Fitting a nanobody to a mixed hydrophobic and charged site on a DUF732 domain-containing protein

A surface that mixes greasy side chains with charged ones asks a binder to shield the former from water while leaving the latter solvated or paired. The largely helical site on this target, a DUF732 domain-containing protein, posed that problem, with aromatic and aliphatic residues lying among acids, bases and amides.

Target sequence: MAGAVACSPAPADEPILPREKVDQKAWQTDFERTYPDGTFSFERIYKLIADTCDDSDDELNMQVAIAHDNGTMDNLDGLRMGMRYVCPTRVDRIDAAVKSVNSR

Starting nanobody: QVKLQESGGGLVQPGESLTLSCAVSVRNFDDMAFGWYRQAPGKQREMVASINFFGITKYLDSVKGRFTVSRDNTKNTVKLQMNSLKPEDTAIYYCNAESLRGRDAYNYWGQGTQVTVSS

Modelled complex:
Amino acid sequence: MAGAVACSPAPADEPILPREKVDQKAWQTDFERTYPDGTFSFERIYKLIADTCDDSDDELNMQVAIAHDNGTMDNLDGLRMGMRYVCPTRVDRIDAAVKSVNSR
Amino acid sequence: QVKLQESGGGLVQPGESLTLSCAVSVRNFDDMAFGWYRQAPGKQREMVASINFFGITKYLDSVKGRFTVSRDNTKNTVKLQMNSLKPEDTAIYYCNAESLRGRDAYNYWGQGTQVTVSS
């Protein structure tokens, strides 16, 4: 069995991890610890995060600006958490957008 | 184009309940966060409850335990269950939608529905 022979780490250069490579258990544990009143729905949340991982810098800046204007910046915390599991090499992009909007 | 339509407001007695509903006409409902805001005459609009992209809820302290926000991603609706209503809850209630997908950067408001709790 070819898949059982190699215990290689997940491909480090994949910018957005496919569903089957995401550590769902670790993500759910973090989610439930952080949001005890929330409900973790991997199927829906994965799609949401994967789409965000694929957003342009301009799209991220706009999302942050709206959250700033609405007083909903804490919505971004859930995005950061999900991005750590789905596109870990891209998490700094949302932090950069927050810094950019806050310095205005 | 996003279209928000609130319903369910009305006149009630203290201690009674109401359910507000917001019908959301959009192709990508799952990518949106929603909130209920209220504005009484002469007061600033204040967030009452929010439910974000992940289903995580927040509430104004004065309504916590009495109000429950929910979203139904199959029916594209957002609801606010309001229990144990008080005269202080009298206001126009607005549904708000924010889009996570920045390409269209939606920040949309409904027209509002009046809730009146008699004193």
């Amino acid at each position: 069995m070819a898949g059982a022979v190699a215990c290689s780490p997940a491909p480090a250069d994949e910018p957005i991890l496919p569903r089957e490579k995401v550590d769902q258990k670790a993500w759910q544990t973090d989610f439930e610890r952080t949001y005890p009143d929330g409900t973790f729905s991997f199927e829906r949340i994965y799609k949401l995060i994967a789409d965000t991982c694929d957003d342009s810098d301009d799209e991220l800046n706009m999302q942050v600006a709206i959250a700033h204007d609405n007083g909903t910046m804490d919505n971004l915390d859930g995005l950061r958490m999900g991005m750590r599991y789905v596109c870990p090499t891209r998490v700094d992009r949302i932090d950069a957008a927050v810094k950019s909007v806050n310095s205005r | 184009q996003v279209k928000l339509q609130e319903s369910g407001g009305g006149l009630v007695q203290p201690g009674e309940s109401l359910t507000l509903s917001c019908a959301v006409s959009v192709r990508n409902f799952d990518d949106m966060a929603f909130g209920w805001y209220r504005q009484a005459p002469g007061k600033q609009r204040e967030m009452v409850a929010s439910i974000n992209f992940f289903g995580i809820t927040k509430y104004l302290d004065s309504v916590k335990g009495r109000f429950t926000v929910s979203r139904d991603n199959t029916k594209n609706t957002v609801k606010l269950q309001m229990n144990s209503l008080k005269p202080e809850d009298t206001a126009i209630y607005y549904c708000n939608a924010e889009s996570l997908r920045g390409r269209d950067a939606y920040n949309y408001w409904g027209q509002g529905t009046q809730v009146t709790v008699s004193s």

All structures and binding changes described here were computed predictions, not experimental observations. Numbering is sequential along each chain and follows no antibody scheme.

At the start, the binder's CDR2 set Phe53 and Phe54 against hydrophobic target residues and paired Lys58 with target Asp74, while CDR3 reached target Asp51, Gln63, Ile66 and Asn70, among others. Each mutant was compared with the parent sequence, meaning the best design up to that point.

Under G102W, predicted affinity for the target went down. This CDR3 glycine had only grazed target Glu59, Met62 and Gln63, whereas tryptophan packed against the first two and hydrogen-bonded to Glu59. The added contacts did not explain the loss, though the loop may have needed glycine's backbone freedom.

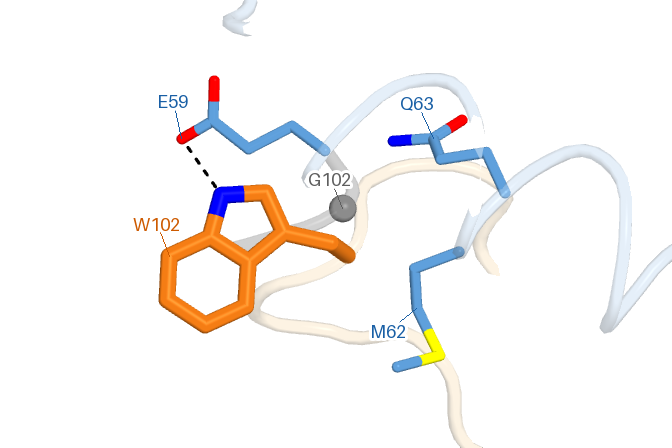
G102W beside target Glu59, Met62 and Gln63, with the old side chain in gray, the new one in orange and target residues in blue. In every panel, a dashed line is a polar contact in that particular model; the text follows the consensus of the predictions, so the two can differ.

If tested, A33S was expected to come out ahead of the parent sequence, and it was carried forward. Like alanine, serine at this CDR1 position merely brushed target Asn75. Elsewhere, binder Asn52 gained a hydrogen bond to that asparagine, binder Phe54 formed a backbone hydrogen bond with target Thr39, and binder Asp31 no longer sat near the like charge of target Asp51. The benefit was probably indirect, and came despite binder Arg101 approaching target Lys47.

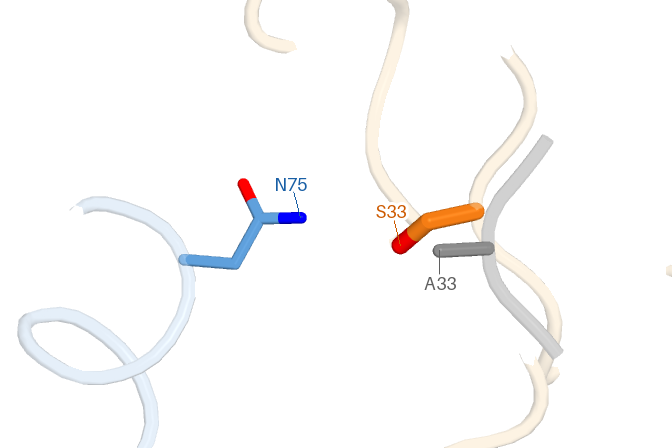
A33S shown with target Asn75.

Should the binder carry F53Q, the prediction ran, its affinity would fall. Glutamine preserved the backbone hydrogen bond to target Arg44 and the contact with Leu48, but lost the ring's contact with Leu79. Although binder Phe54 picked up both target leucines, a polar amide seemed a poor substitute on this greasy patch.

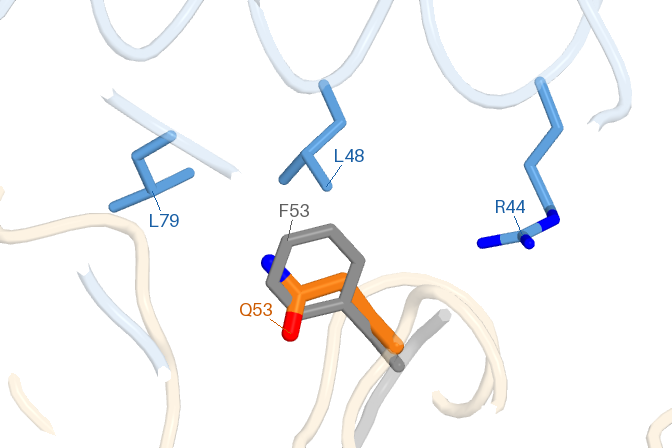
F53Q with target Arg44, Leu48 and Leu79.

Against the parent sequence, the F54S mutant lost heavily on predicted affinity. The phenyl ring had nestled against target Phe31, Ile45 and Gly78. Serine kept only the Phe31 contact and the backbone bond to target Thr39, and binder Asn52 let go of target Asn75. A small hydroxyl side chain presumably left too much hydrophobic surface uncovered.

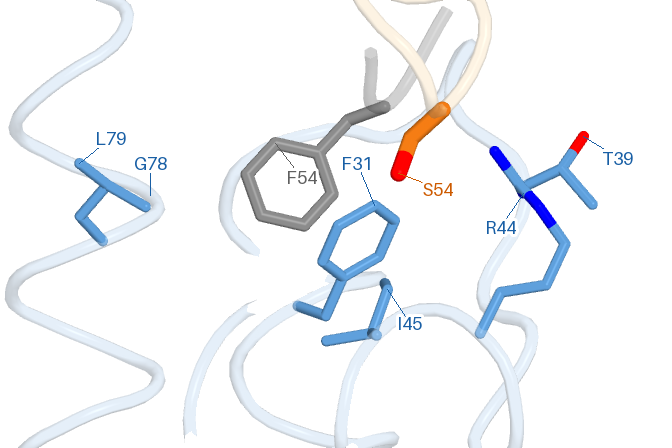
F54S among target Phe31, Thr39, Arg44, Ile45, Gly78 and Leu79.

The N96S mutant was modelled as a far worse binder of the target than the parent sequence. Asn96, at the base of CDR3, had hydrogen-bonded to target Asn70, while serine found no lasting partner. Serine can also form hydrogen bonds, but it was probably too short to span this gap.

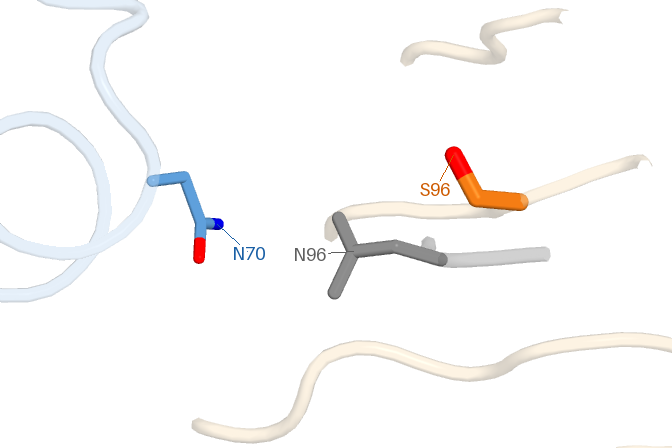
N96S shown with target Asn70.

When D30E was introduced into the parent sequence, predicted binding improved, and the replacement joined A33S. Both acids at this CDR1 position made a backbone hydrogen bond to target Arg44, but glutamate also packed against the arginine. Its extra methylene plausibly added reach while keeping a charge suited to a basic neighbor.

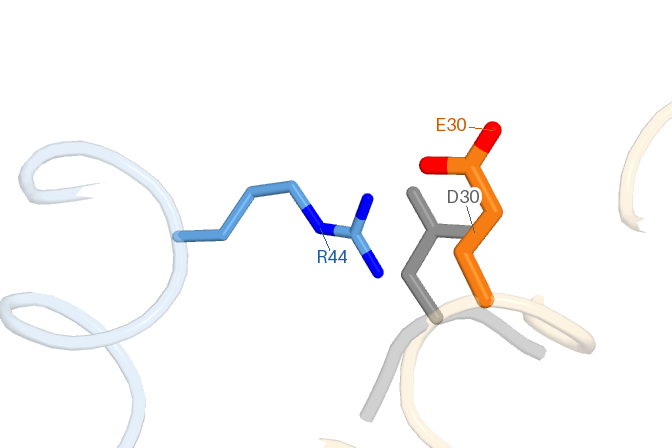
D30E shown with target Arg44.

Under Y106G, computed affinity dropped. Tyrosine and glycine alike made only glancing contact with target Ile66, but backbone hydrogen bonds from binder Glu30 to target Arg44 and from binder Leu100 to target Gln63 disappeared. Glycine may have loosened CDR3, at a cost that a new salt bridge from binder Arg101 to target Asp55 did not repay.

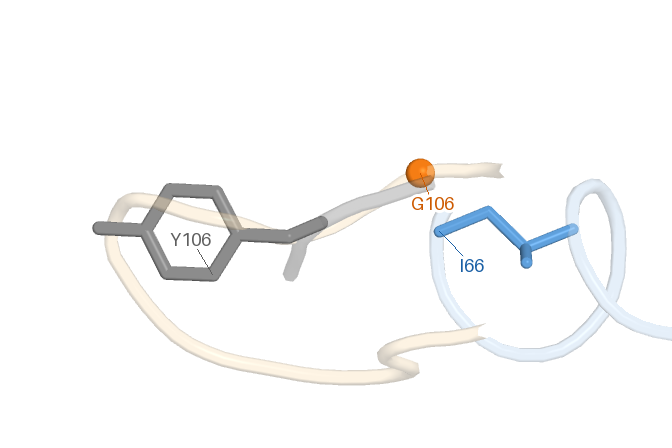
Y106G shown with target Ile66.

If tested, L100E was expected to finish behind the parent sequence. Glutamate retained both the leucine's packing against target Leu48 and its backbone hydrogen bond to target Gln63. With the partners unchanged, the likely penalty was stripping water from a carboxylate to set it against a hydrocarbon side chain.

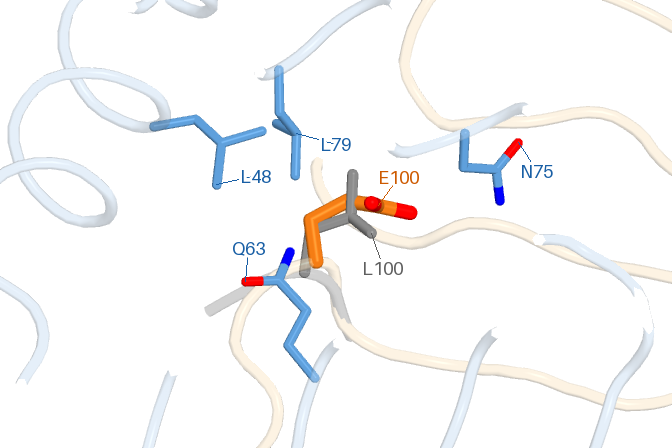
L100E among target Leu48, Gln63, Asn75 and Leu79.

Were the binder to carry I56V, its affinity was predicted to hold steady. Either side chain at this CDR2 position rested against target Tyr35, suggesting that isoleucine's additional carbon contributed little. The parent sequence kept isoleucine.

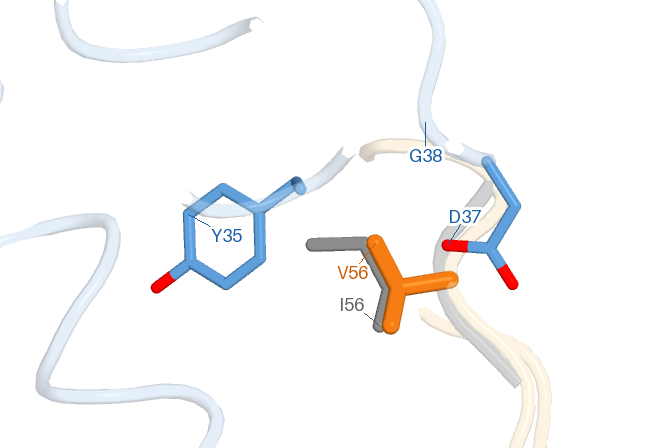
I56V with target Tyr35, Asp37 and Gly38.

Against the parent sequence, the S33Y mutant lost by a wide margin on computed affinity. Serine had lightly touched target Asn75, but with tyrosine the complex could not be modelled reliably, so there were no trustworthy new contacts to compare. A lack of room for the ring was one possible reason.

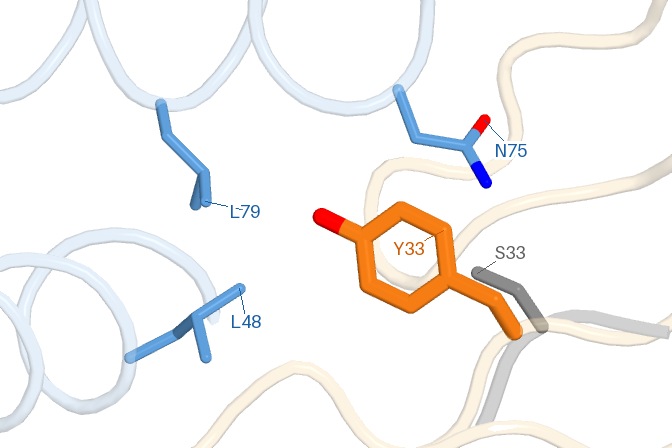
S33Y with target Leu48, Asn75 and Leu79.

The Y106S mutant was predicted to bind the target about as well as the parent sequence, and was not adopted. Serine skimmed target Ile66 just as tyrosine had. The ring thus looked dispensable, which pointed to backbone flexibility as the source of the earlier trouble with glycine.

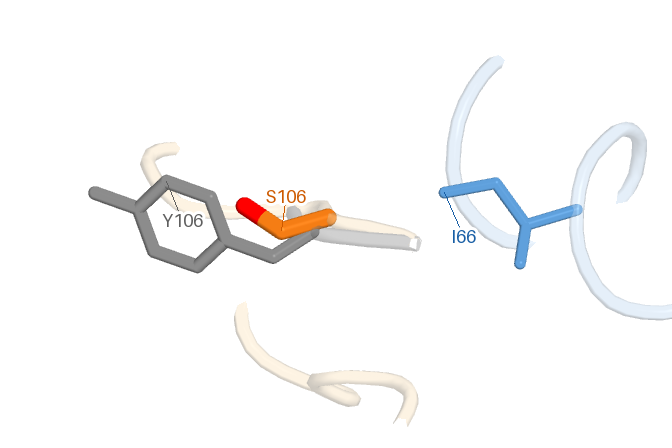
Y106S shown with target Ile66.

When Y106P was introduced, modelled binding weakened. Proline actually packed against target Met62 and Ile66, where tyrosine had hardly reached the latter. Proline restricts the backbone and removes its amide hydrogen, while glycine frees it, so the results at this position suggested that loop geometry mattered more than side-chain contact.

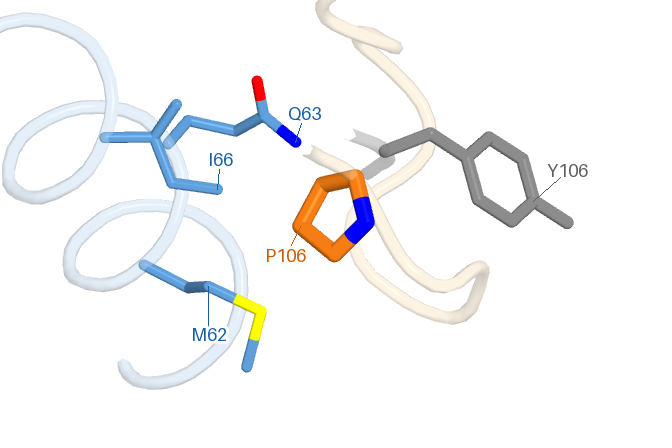
Y106P with target Met62, Gln63 and Ile66.

Under N107Y, predicted affinity fell sharply. The CDR3 asparagine had lain against target Ile66 and hydrogen-bonded to target Asn70, and tyrosine kept only the packing. As with N96S, a large loss accompanied a broken bond to Asn70, implying that this target amide needed precisely placed partners.

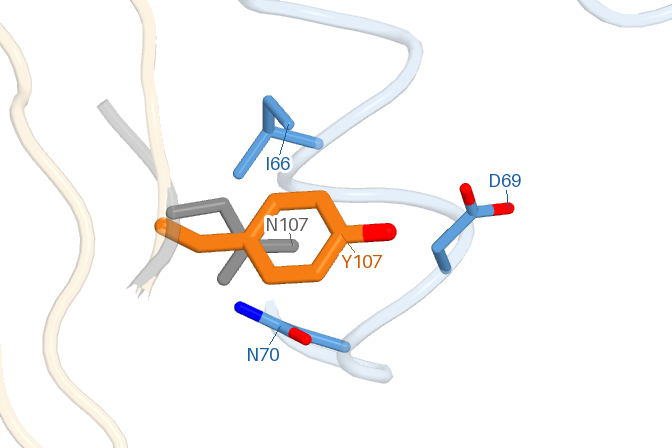
N107Y with target Ile66, Asp69 and Asn70.

If tested, K58N was expected to trail the parent sequence. Lysine had packed against target Asp74 and formed a salt bridge with it, but the shorter, neutral asparagine scarcely reached that acid. New packing elsewhere, including binder Ile56 against target Phe31, apparently could not replace the ion pair.

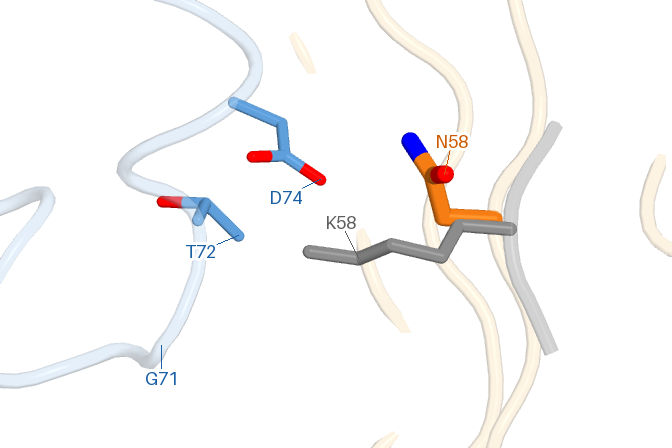
K58N with target Gly71, Thr72 and Asp74.

Should the binder carry I56E, the calculation indicated, its affinity would rise, so this replacement was kept alongside A33S and D30E. Glutamate still leaned on target Tyr35, though it brought a like charge near target Asp74. Meanwhile binder Phe54 traded its backbone bond with target Thr39 for packing against Tyr35, and binder Arg103 gained a salt bridge to target Asp55 and a hydrogen bond to the backbone of target Asp51. These adjustments may have outweighed the local repulsion.

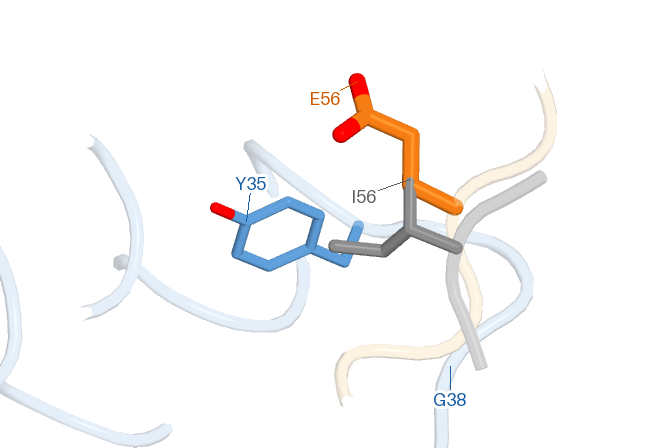
I56E with target Tyr35 and Gly38.

Against this updated parent sequence, the Y106G mutant lost badly on predicted affinity. Contact with target Ile66 was again marginal before and after. However, binder Leu100 left target Leu48 for Gln63 and Ile66, binder Phe53 came off target Ile45, and framework Tyr37 stopped packing against target Asn70. Such scattered changes again fitted a disturbed loop.

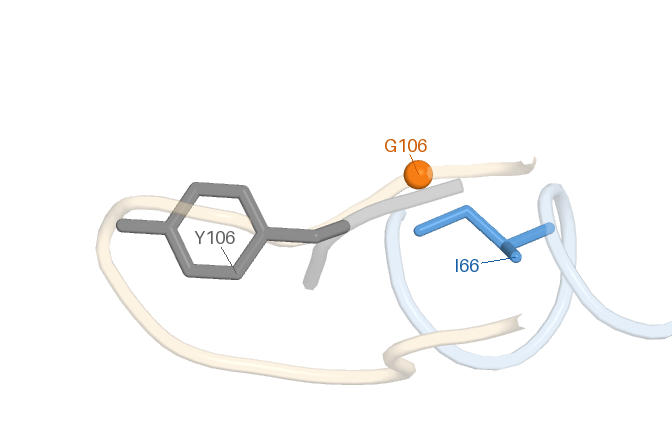
Y106G in the Glu56 background, shown with target Ile66.

The S99N mutant was computed to be a much poorer binder than the parent sequence. Neither residue at this CDR3 position made steady contact with the target, yet binder Phe54 and Leu100 both lost target Leu48, and binder Arg103 lost its bond to the backbone of target Asp51. Serine may have been supporting the loop's shape from within.

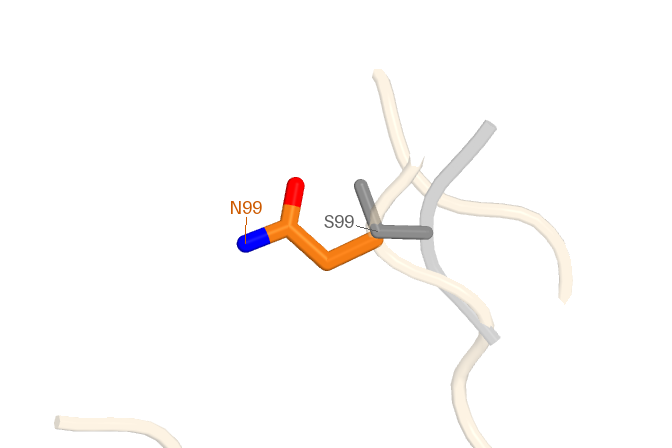
S99N, with no target residue close enough to be drawn.

When S99L was introduced into the parent sequence, predicted binding was greatly weakened. Leucine likewise found no stable target partner. Binder Phe54 and Leu100 again parted from target Leu48, while binder Phe53 exchanged target Ile45 for Leu79. Since polar and hydrophobic replacements fared alike, added bulk or loss of the hydroxyl seemed the likely cause.

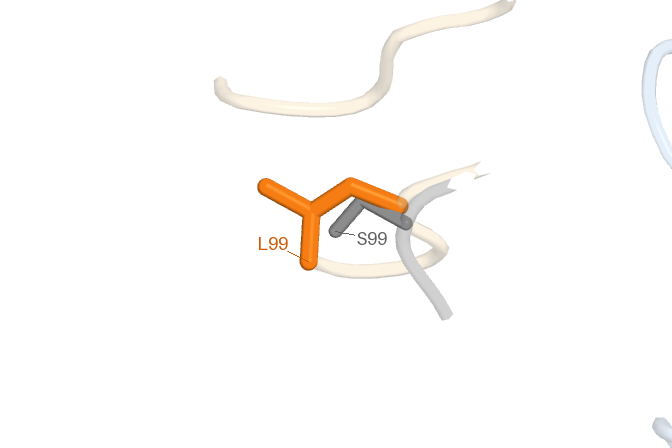
S99L, with no target residue near enough to appear.

The best design overall carried D30E, A33S and I56E. It was predicted to bind far better than the starting nanobody, and its interface was modelled with confidence.

Final sequence: QVKLQESGGGLVQPGESLTLSCAVSVRNFEDMSFGWYRQAPGKQREMVASINFFGETKYLDSVKGRFTVSRDNTKNTVKLQMNSLKPEDTAIYYCNAESLRGRDAYNYWGQGTQVTVSS

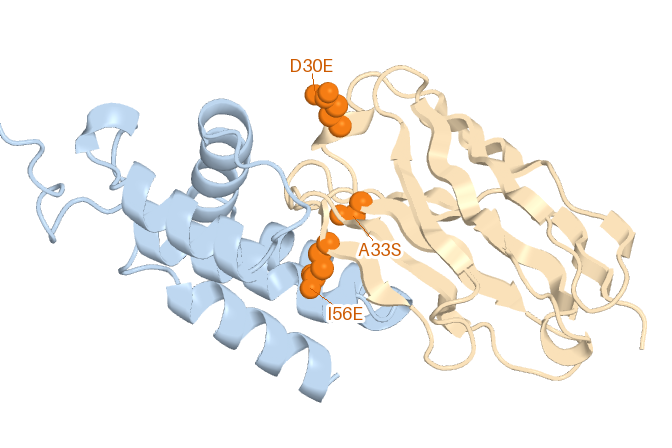
The whole final complex, with the target in pale blue, the binder in pale orange and the side chains changed by D30E, A33S and I56E as orange spheres.

For this target, the predictions favored a hydrophobic center of binder Phe53, Phe54 and Leu100, covering target Phe31, Tyr35, Ile45, Leu48 and Leu79. Around it they favored polar side chains of suitable reach: binder Asn96 and Asn107 bonding to target Asn70, binder Lys58 paired with target Asp74, and binder Glu30 beside target Arg44. Binder Glu98 also bonded to target Asn70, and binder Arg101 and Arg103 paired with target Asp51, though none of these three was varied. Serine at binder position 33 and glutamate at 56 were preferred too, apparently for indirect reasons.

The predictions argued against polar replacements in the hydrophobic center, against giving up the bonds to target Asn70 or Asp74, and against larger side chains at binder positions 33, 99 and 102. At binder position 106 they favored tyrosine or serine over glycine or proline, so even CDR3 residues with little target contact called for care.